Biochemist: What is the target, and where does the binder sit on it?

Structural biologist: It is a DUF3598 domain-containing protein from Actinomycetota. The site combines a partly helical stretch near its N terminus with neighbouring strands and loops, offering both nonpolar and charged side chains.

Biochemist: The target sequence is: MRAAISKMPIIAEHLGEWRGEYIHIAADGTIVDRHASHLYCRIPEDGSFDILQTNTYTWADGREEAFDFGGRLDENGVCHFDTDRIVGEMSQVDDQTIVLTWSYKDDPDNYLYELIQLSRDGRHKCRTWQWMDGDRLVKRTVINEFKVA

The starting design, a 93-residue minibinder, is: SELTLEEMILQVQRLKDVADEAKKAGDKEAFEKRLDNIVQFTKDSLRELKERGNDPDEIKFFMNYGIKKLKVIIDDPEEVEEYEKQFQEIINQ

In silico complex, binder last:
């Protein structure tokens, strides 16, 4: 049974593969990093998570990093992530919008506020991160991703 | 082989994409045929999910997902409402 989809219906729009780009921007507007992204989002058959996403990042110099994000839905339809690296939660706001708050475990006073907006045709999504150090913005990340096939 | 709920979801999206391509190209005949493919696949999938004994909330979700995809490509809201009625009848049997 896939309770995740019935409790947080927007998950279905995100299933499958996505490719795009991250652009990391300092508070003064200077681009400080950029890299390609590939996302693979699925509902694992073994029930280990309600949703599982693998993010693979590739830099122009050939460096590659990959991270898994497993989420579990609670009774209120809030999806919780607790990995080796990050902890946080996401909620569906409307038919096209997810809001997330999360932080790196090695910097718990820092947090990120993320907005994910899906195009009406379901083929494009844009994501923005606000990197907060306490109540001060220190960086933004802007992301554009497109559904593969 | 038997499609999982996830595979059904992905297939509805693919069928909607090719129908949308026909619509954007102005190919009315292809659009109507591809639209019918979405509707028929959704109906067949709803019947299959019900026959398998899936959670009613999952079945209702899949119906609403199919309706959402039809709303992307169908301009007439009354036409979408007619498909919604047909899907609901399948669930209610």
């Amino acid at each position: 049974m896939r309770a995740a989809i019935s409790k947080m219906p927007i998950i279905a729009e995100h299933l499958g593969e996505w490719r795009g780009e991250y652009i990391h921007i300092a508070a003064d507007g200077t681009i400080v990093d950029r890299h390609a992204s590939h996302l693979y989002c699925r509902i694992p058959e073994d029930g280990s998570f309600d949703i599982l996403q693998t993010n693979t990042y590739t830099w122009a110099d050939g460096r590659e990093e990959a991270f898994d994000f497993g989420g579990r839905l609670d009774e209120n339809g809030v999806c919780h992530f607790d990995t080796d690296r990050i902890v946080g939660e996401m909620s569906q706001v409307d038919d096209q919008t997810i809001v997330l708050t999360w932080s790196y475990k090695d910097d718990p006073d820092n947090y990120l506020y993320e907005l994910i907006q899906l195009s009406r045709d379901g083929r494009h999504k844009c994501r923005t991160w606000q990197w907060m150090d306490g109540d001060r913005l220190v960086k933004r990340t802007v992301i554009n991703e497109f559904k593969v096939a | 082989s038997e499609l999982t709920l996830e595979e059904m979801i992905l297939q509805v999206q693919r069928l909607k994409d090719v129908a949308d391509e026909a619509k954007k190209a102005g190919d009315k005949e292809a659009f109507e045929k591809r639209l019918d493919n979405i509707v028929q696949f959704t109906k067949d999938s709803l019947r299959e999910l019900k026959e398998r004994g899936n959670d009613p909330d999952e079945i209702k979700f899949f119906m609403n997902y199919g309706i959402k995809k039809l709303k992307v490509i169908i301009d007439d809201p009354e036409e979408v409402e007619e498909y919604e009625k047909q899907f609901q009848e399948i669930i209610n049997q």

How are the variants compared?

Structural biologist: Each trial changes the baseline, meaning the best design so far, and is ranked against it. All structures and outcomes here are computed predictions, so real binding may differ. The binder faces the target with its first and third helices.

Biochemist: What does Y65K do, in the binder's third helix?

Structural biologist: It ranks far worse than the starting design. Y65 rests against the target's A12, whereas the lysine variant cannot be placed reliably. A broad aromatic ring probably suits that small nonpolar side chain better than a flexible, charged one does.

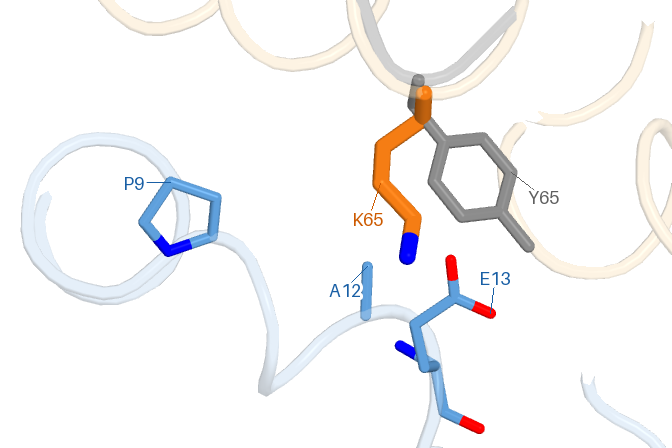
Y65K laid onto the earlier design's pose, with the old side chain gray, the new one orange and target residues P9, A12 and E13 blue. Here and below, any dashes link polar atoms that lie close in one sampled model; the description keeps to bonds found in a majority of the models.

Biochemist: And D20S, in the first helix?

Structural biologist: The ranking is about the same, so the baseline stays. Neither aspartate nor serine keeps a consistent contact with the target here. The binder's E58 picks up a contact with target A3, to no evident benefit.

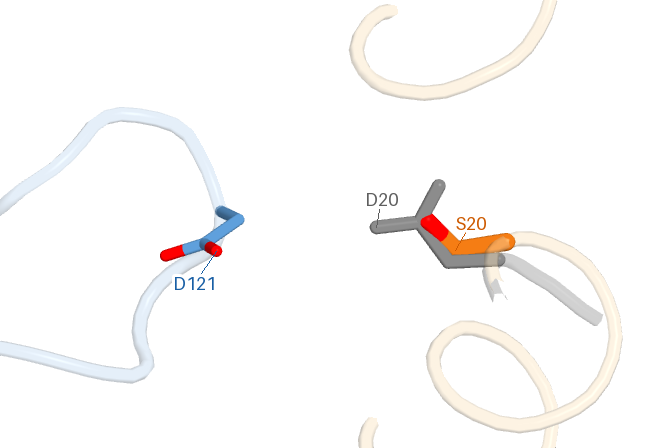
D20S, shown with target residue D121.

Biochemist: How does K68F fare, in the third helix?

Structural biologist: It outperforms the baseline in silico and is carried forward. K68 forms a salt bridge with target E13 and a hydrogen bond to the backbone of target D95; phenylalanine trades both for packing against E13. Meanwhile, binder Q13 gains hydrogen bonds to the target's A12 backbone and K147, and binder Y65 gains one to E13. Those may outweigh the losses.

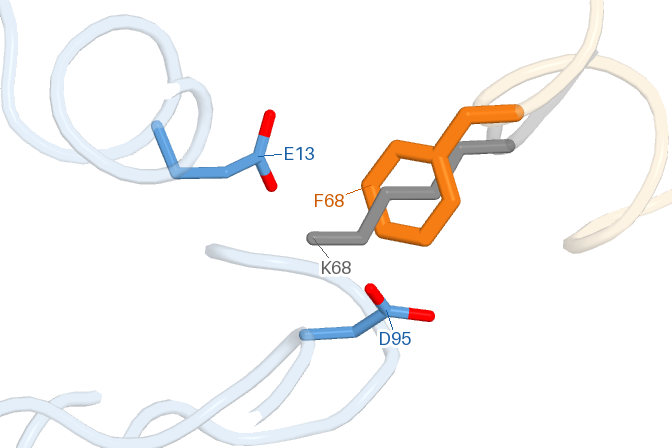
K68F, with target residues E13 and D95.

Biochemist: What about F61A, further back along that helix?

Structural biologist: It ranks better and joins K68F in the baseline. F61 touches the target's I5, S6, P9 and A12, while alanine reaches only I5 and S6. However, binder L5 and I9 now meet I5 too, suggesting that the smaller residue lets the first helix settle against it. The hydrogen bonds gained in the previous trial disappear, and binder Q13 returns to the backbone of target D121.

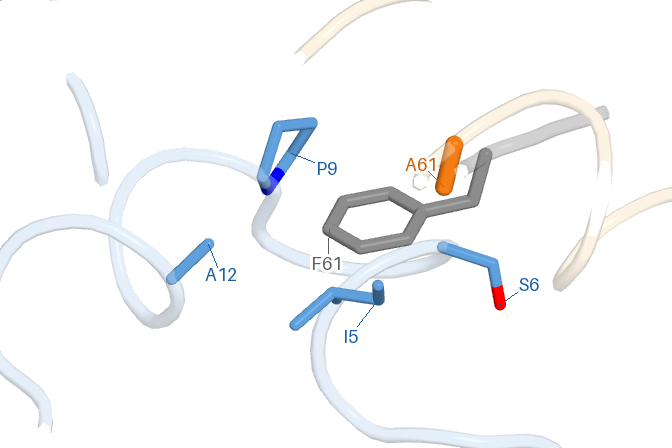
F61A, with target residues I5, S6, P9 and A12.

Biochemist: What happens next door, with F62H?

Structural biologist: That ranks far worse. Both rings only graze target I5, so the contacts don't explain it. Perhaps the more polar histidine disturbs the binder's own packing.

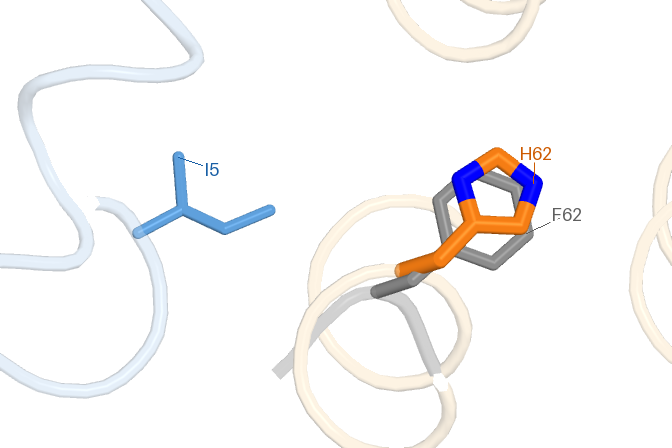
F62H, shown with target residue I5.

Biochemist: How about E6V, early in the first helix?

Structural biologist: It underperforms in silico by a wide margin. E6 lies against target R42 and hydrogen-bonds to the backbone of target I43. Valine touches the target's L15 and I43 instead, but its side chain cannot form a hydrogen bond. Nonpolar contact seems a poor substitute for glutamate's reach and polarity.

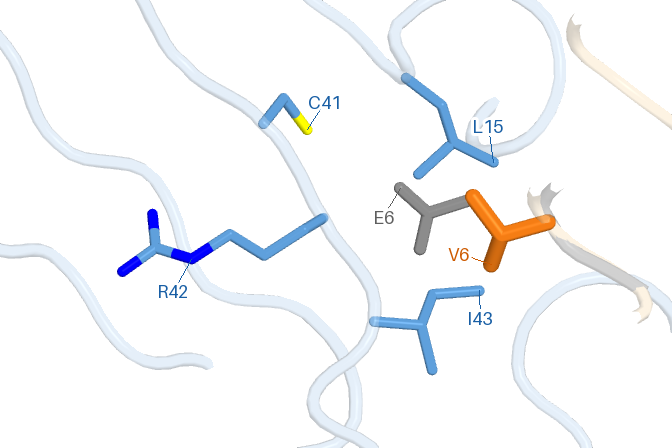
E6V, with target residues L15, C41, R42 and I43.

Biochemist: And K71R, in the third helix?

Structural biologist: It comes out roughly level, and K71 stays. Both residues make a hydrogen bond to target R120 through the binder's backbone, which may be why exchanging one positive side chain for another matters little.

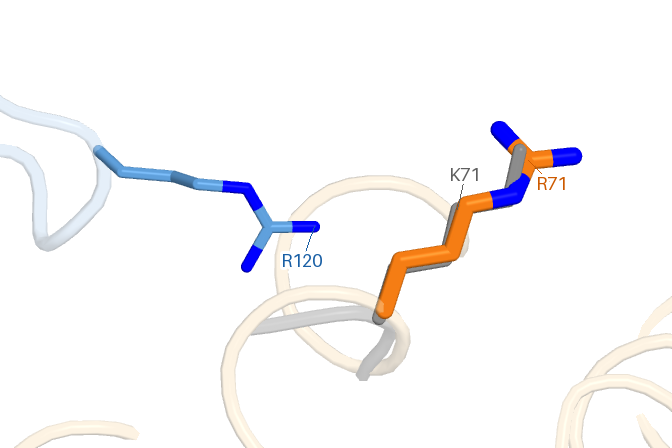
K71R, shown with target residue R120.

Biochemist: What does Q13R do, in the first helix?

Structural biologist: The design ranks far worse. Binder Q13 hydrogen-bonds to the backbone of target D121. Arginine bonds instead to the target backbone at E13 and L15, and presses against target K147. Bringing those positive charges together, along with losing the D121 link, probably costs more than the new bonds return.

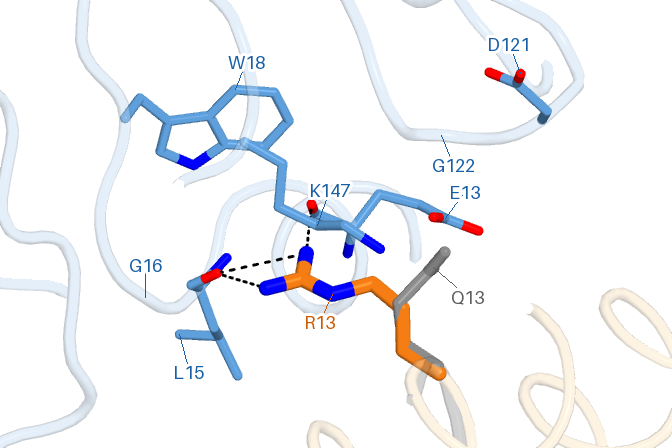
Q13R, with target residues including E13, L15, D121 and K147.

Biochemist: How does K69Y compare, in the third helix?

Structural biologist: It underperforms heavily in silico. K69 forms a salt bridge with target E13, and with tyrosine the prediction finds no dependable arrangement of the complex. That suggests the charge pair helps position the binder, something a neutral ring cannot reproduce.

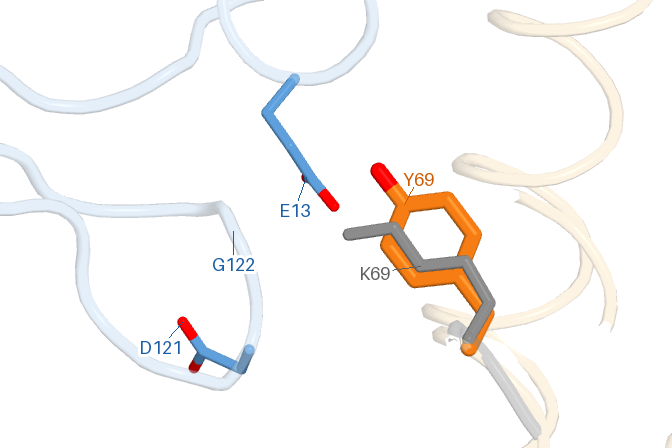
K69Y laid onto the earlier design's pose, with target residues E13, D121 and G122.

Biochemist: What about D55E, in the loop before the third helix?

Structural biologist: The ranking hardly moves, and the change is not kept. D55 only brushes target R2, and glutamate has no lasting contact. The negative charge is preserved, and there is little contact to lose.

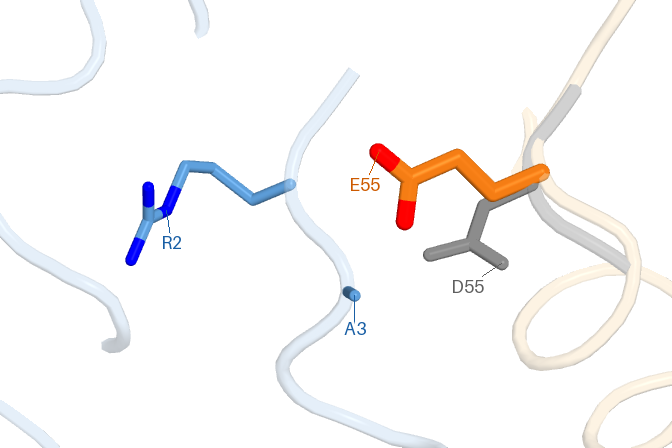
D55E, with target residues R2 and A3.

Biochemist: What comes of D17Y/V72Y, which changes both interface helices?

Structural biologist: Together they rank far worse. D17 has a salt bridge with target R123, and V72 sits against target R120 and D121; neither tyrosine holds a steady contact. Binder L5, Q13 and K71 also lose their respective links to target I5, D121 and R120. Binder Y65 gains a hydrogen bond to target E13 and binder F68 touches target D95, apparently without compensating. This trial cannot divide the blame between the changes.

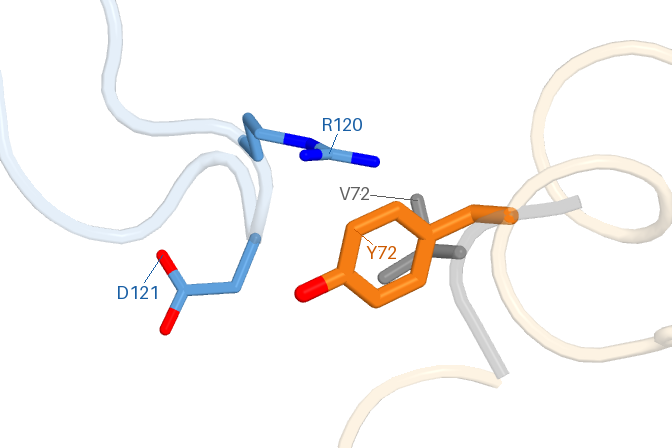
V72Y, with target residues R120 and D121.

Biochemist: And K16E, in the first helix?

Structural biologist: It ranks far below the baseline. K16 donates a hydrogen bond to the backbone of target D121, whereas glutamate makes no stable contact. Binder D20 also ends up near the like-charged D121, and binder K71 loses its bond to target R120. The reversal plausibly leaves this stretch too acidic to face D121.

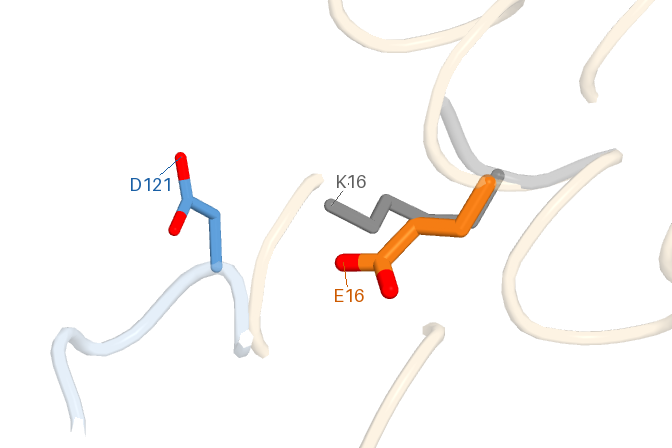
K16E, shown with target residue D121.

Biochemist: Back in the loop, how does D55S do?

Structural biologist: It ranks worse. Serine loses the faint contact with target R2, but so does glutamate, which is tolerated. The difference may lie in the negative charge, acting at a distance on R2 or supporting the binder's own loop.

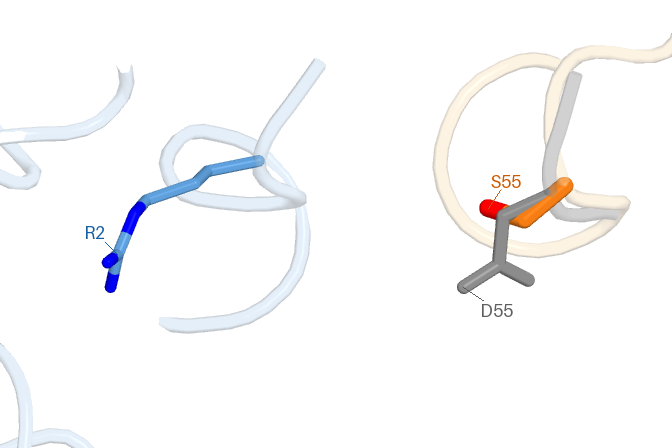
D55S, shown with target residue R2.

Biochemist: What is the result for V72W, in the third helix?

Structural biologist: It ranks far worse. Valine fits against target R120 and D121, while tryptophan keeps only R120. Binder K71 loses its backbone hydrogen bond to R120, and binder Y65 its contact with target E13. The large ring probably pushes the surfaces apart, which would also fit the trial containing V72Y.

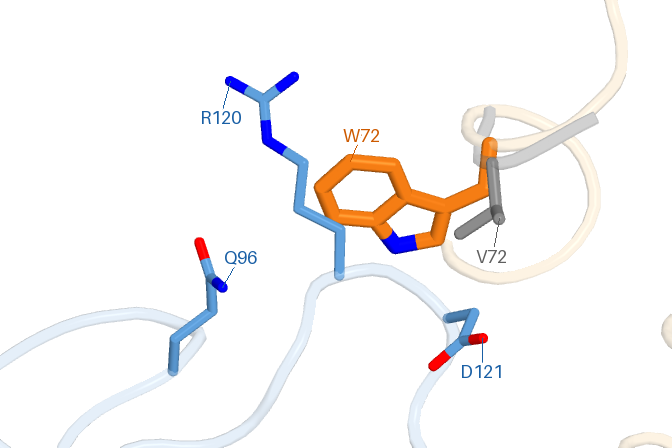
V72W, with target residues Q96, R120 and D121.

Biochemist: And E6Y, in the first helix?

Structural biologist: This one underperforms in silico. Tyrosine keeps the contact with target R42 and adds target L15, but the hydrogen bond to the target's I43 backbone goes. Both replacements at this position lose that bond, which points to its value. Still reaching R42 may be why tyrosine suffers less than valine.

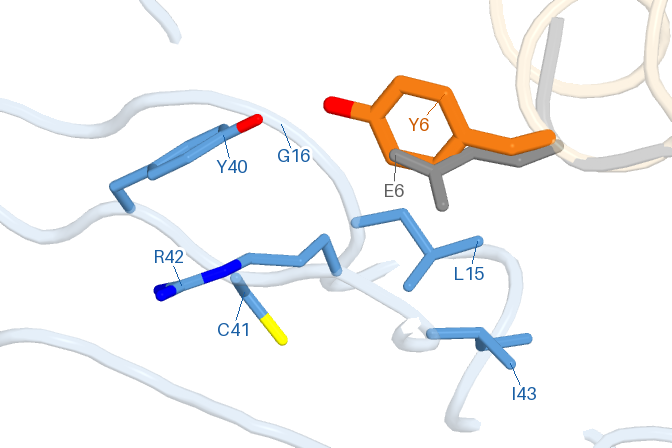
E6Y, with target residues including L15, R42 and I43.

Biochemist: What does D17Q do, further along that helix?

Structural biologist: It ranks far worse. Neutral glutamine cannot keep aspartate's salt bridge with target R123, and the variant has no trustworthy placement from which to read new contacts. The likely lesson is that this position needs the charge as well as the polarity.

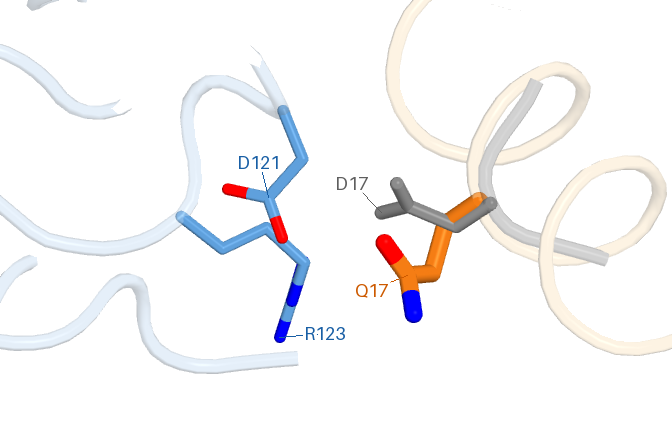
D17Q, with target residues D121 and R123.

Biochemist: How does N54E/F68K fare, in the loop and third helix?

Structural biologist: The pair outperforms the baseline in silico, and both changes are kept. N54 has no regular target contact, and E54 just grazes target M1. The restored K68 still lies against target E13, and recovers its salt bridge there and its hydrogen bond to the target's D95 backbone. Binder E58 gains packing on target I5 and hydrogen bonds to the backbone of I5 and S6, while binder L5 leaves I5 and binder V72 leaves target R120. Neither change can be credited alone, especially as phenylalanine ranks above lysine in the earlier setting with F61.

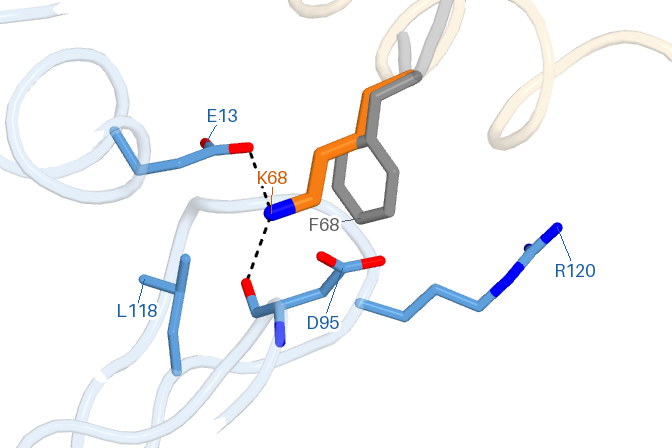
F68K, with target residues E13, D95, L118 and R120.

Biochemist: What about Y65R, in the third helix?

Structural biologist: It falls far below the baseline in silico. Y65 covers target A12 and E13, and with arginine the binder's position becomes uncertain. Although arginine could in principle pair with E13, the result echoes Y65K, suggesting that ring packing matters more here than a positive charge.

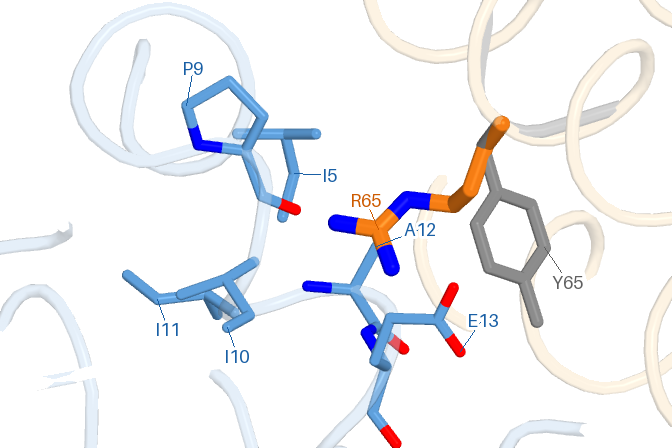
Y65R laid onto the earlier design's pose, with target residues including P9, A12 and E13.

Biochemist: Which design is best overall?

Structural biologist: The one carrying N54E/F61A, with position 68 back at its original lysine. It ranks far better than the start, and its interface is predicted with confidence.

Its sequence is: SELTLEEMILQVQRLKDVADEAKKAGDKEAFEKRLDNIVQFTKDSLRELKERGEDPDEIKAFMNYGIKKLKVIIDDPEEVEEYEKQFQEIINQ

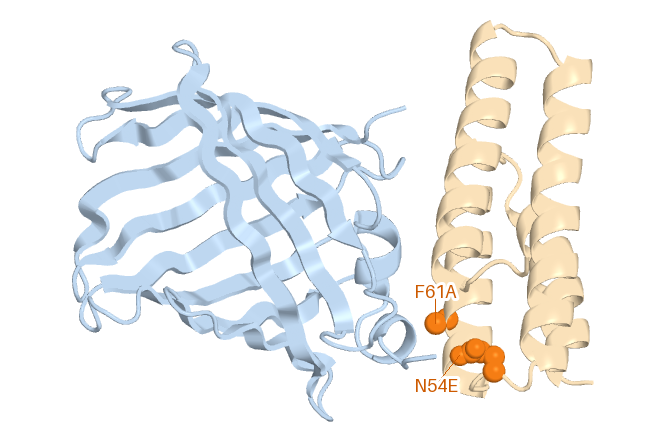
The whole final complex, with the target pale blue, the binder pale orange and the side chains that differ from the start as orange spheres.

Biochemist: So what does this target want from a binder?

Structural biologist: The predictions favor nonpolar packing surrounded by matched polar contacts. Binder I9 and L10, which no trial varies, cover target L15, with I9 also reaching I5 and A12. Beside them, the binder does best with a small alanine at 61 and an aromatic tyrosine at 65.

Around that patch, the favored binder residues are E6 for target R42 and the I43 backbone, K16 for the target's D121 backbone, D17 for target R123, and K69 for target E13. Binder K68 also pairs with E13, though its advantage is not isolated, and binder E58 holds the target backbone at I5 and S6. The predictions also prefer a compact valine at binder position 72, phenylalanine at 62 and an acidic residue at 55.

On the binder, they argue against a positive charge at 65, arginine at 13, glutamate at 16, histidine at 62, a bulky ring at 72, and giving up the charged side chains at 6, 17 or 69.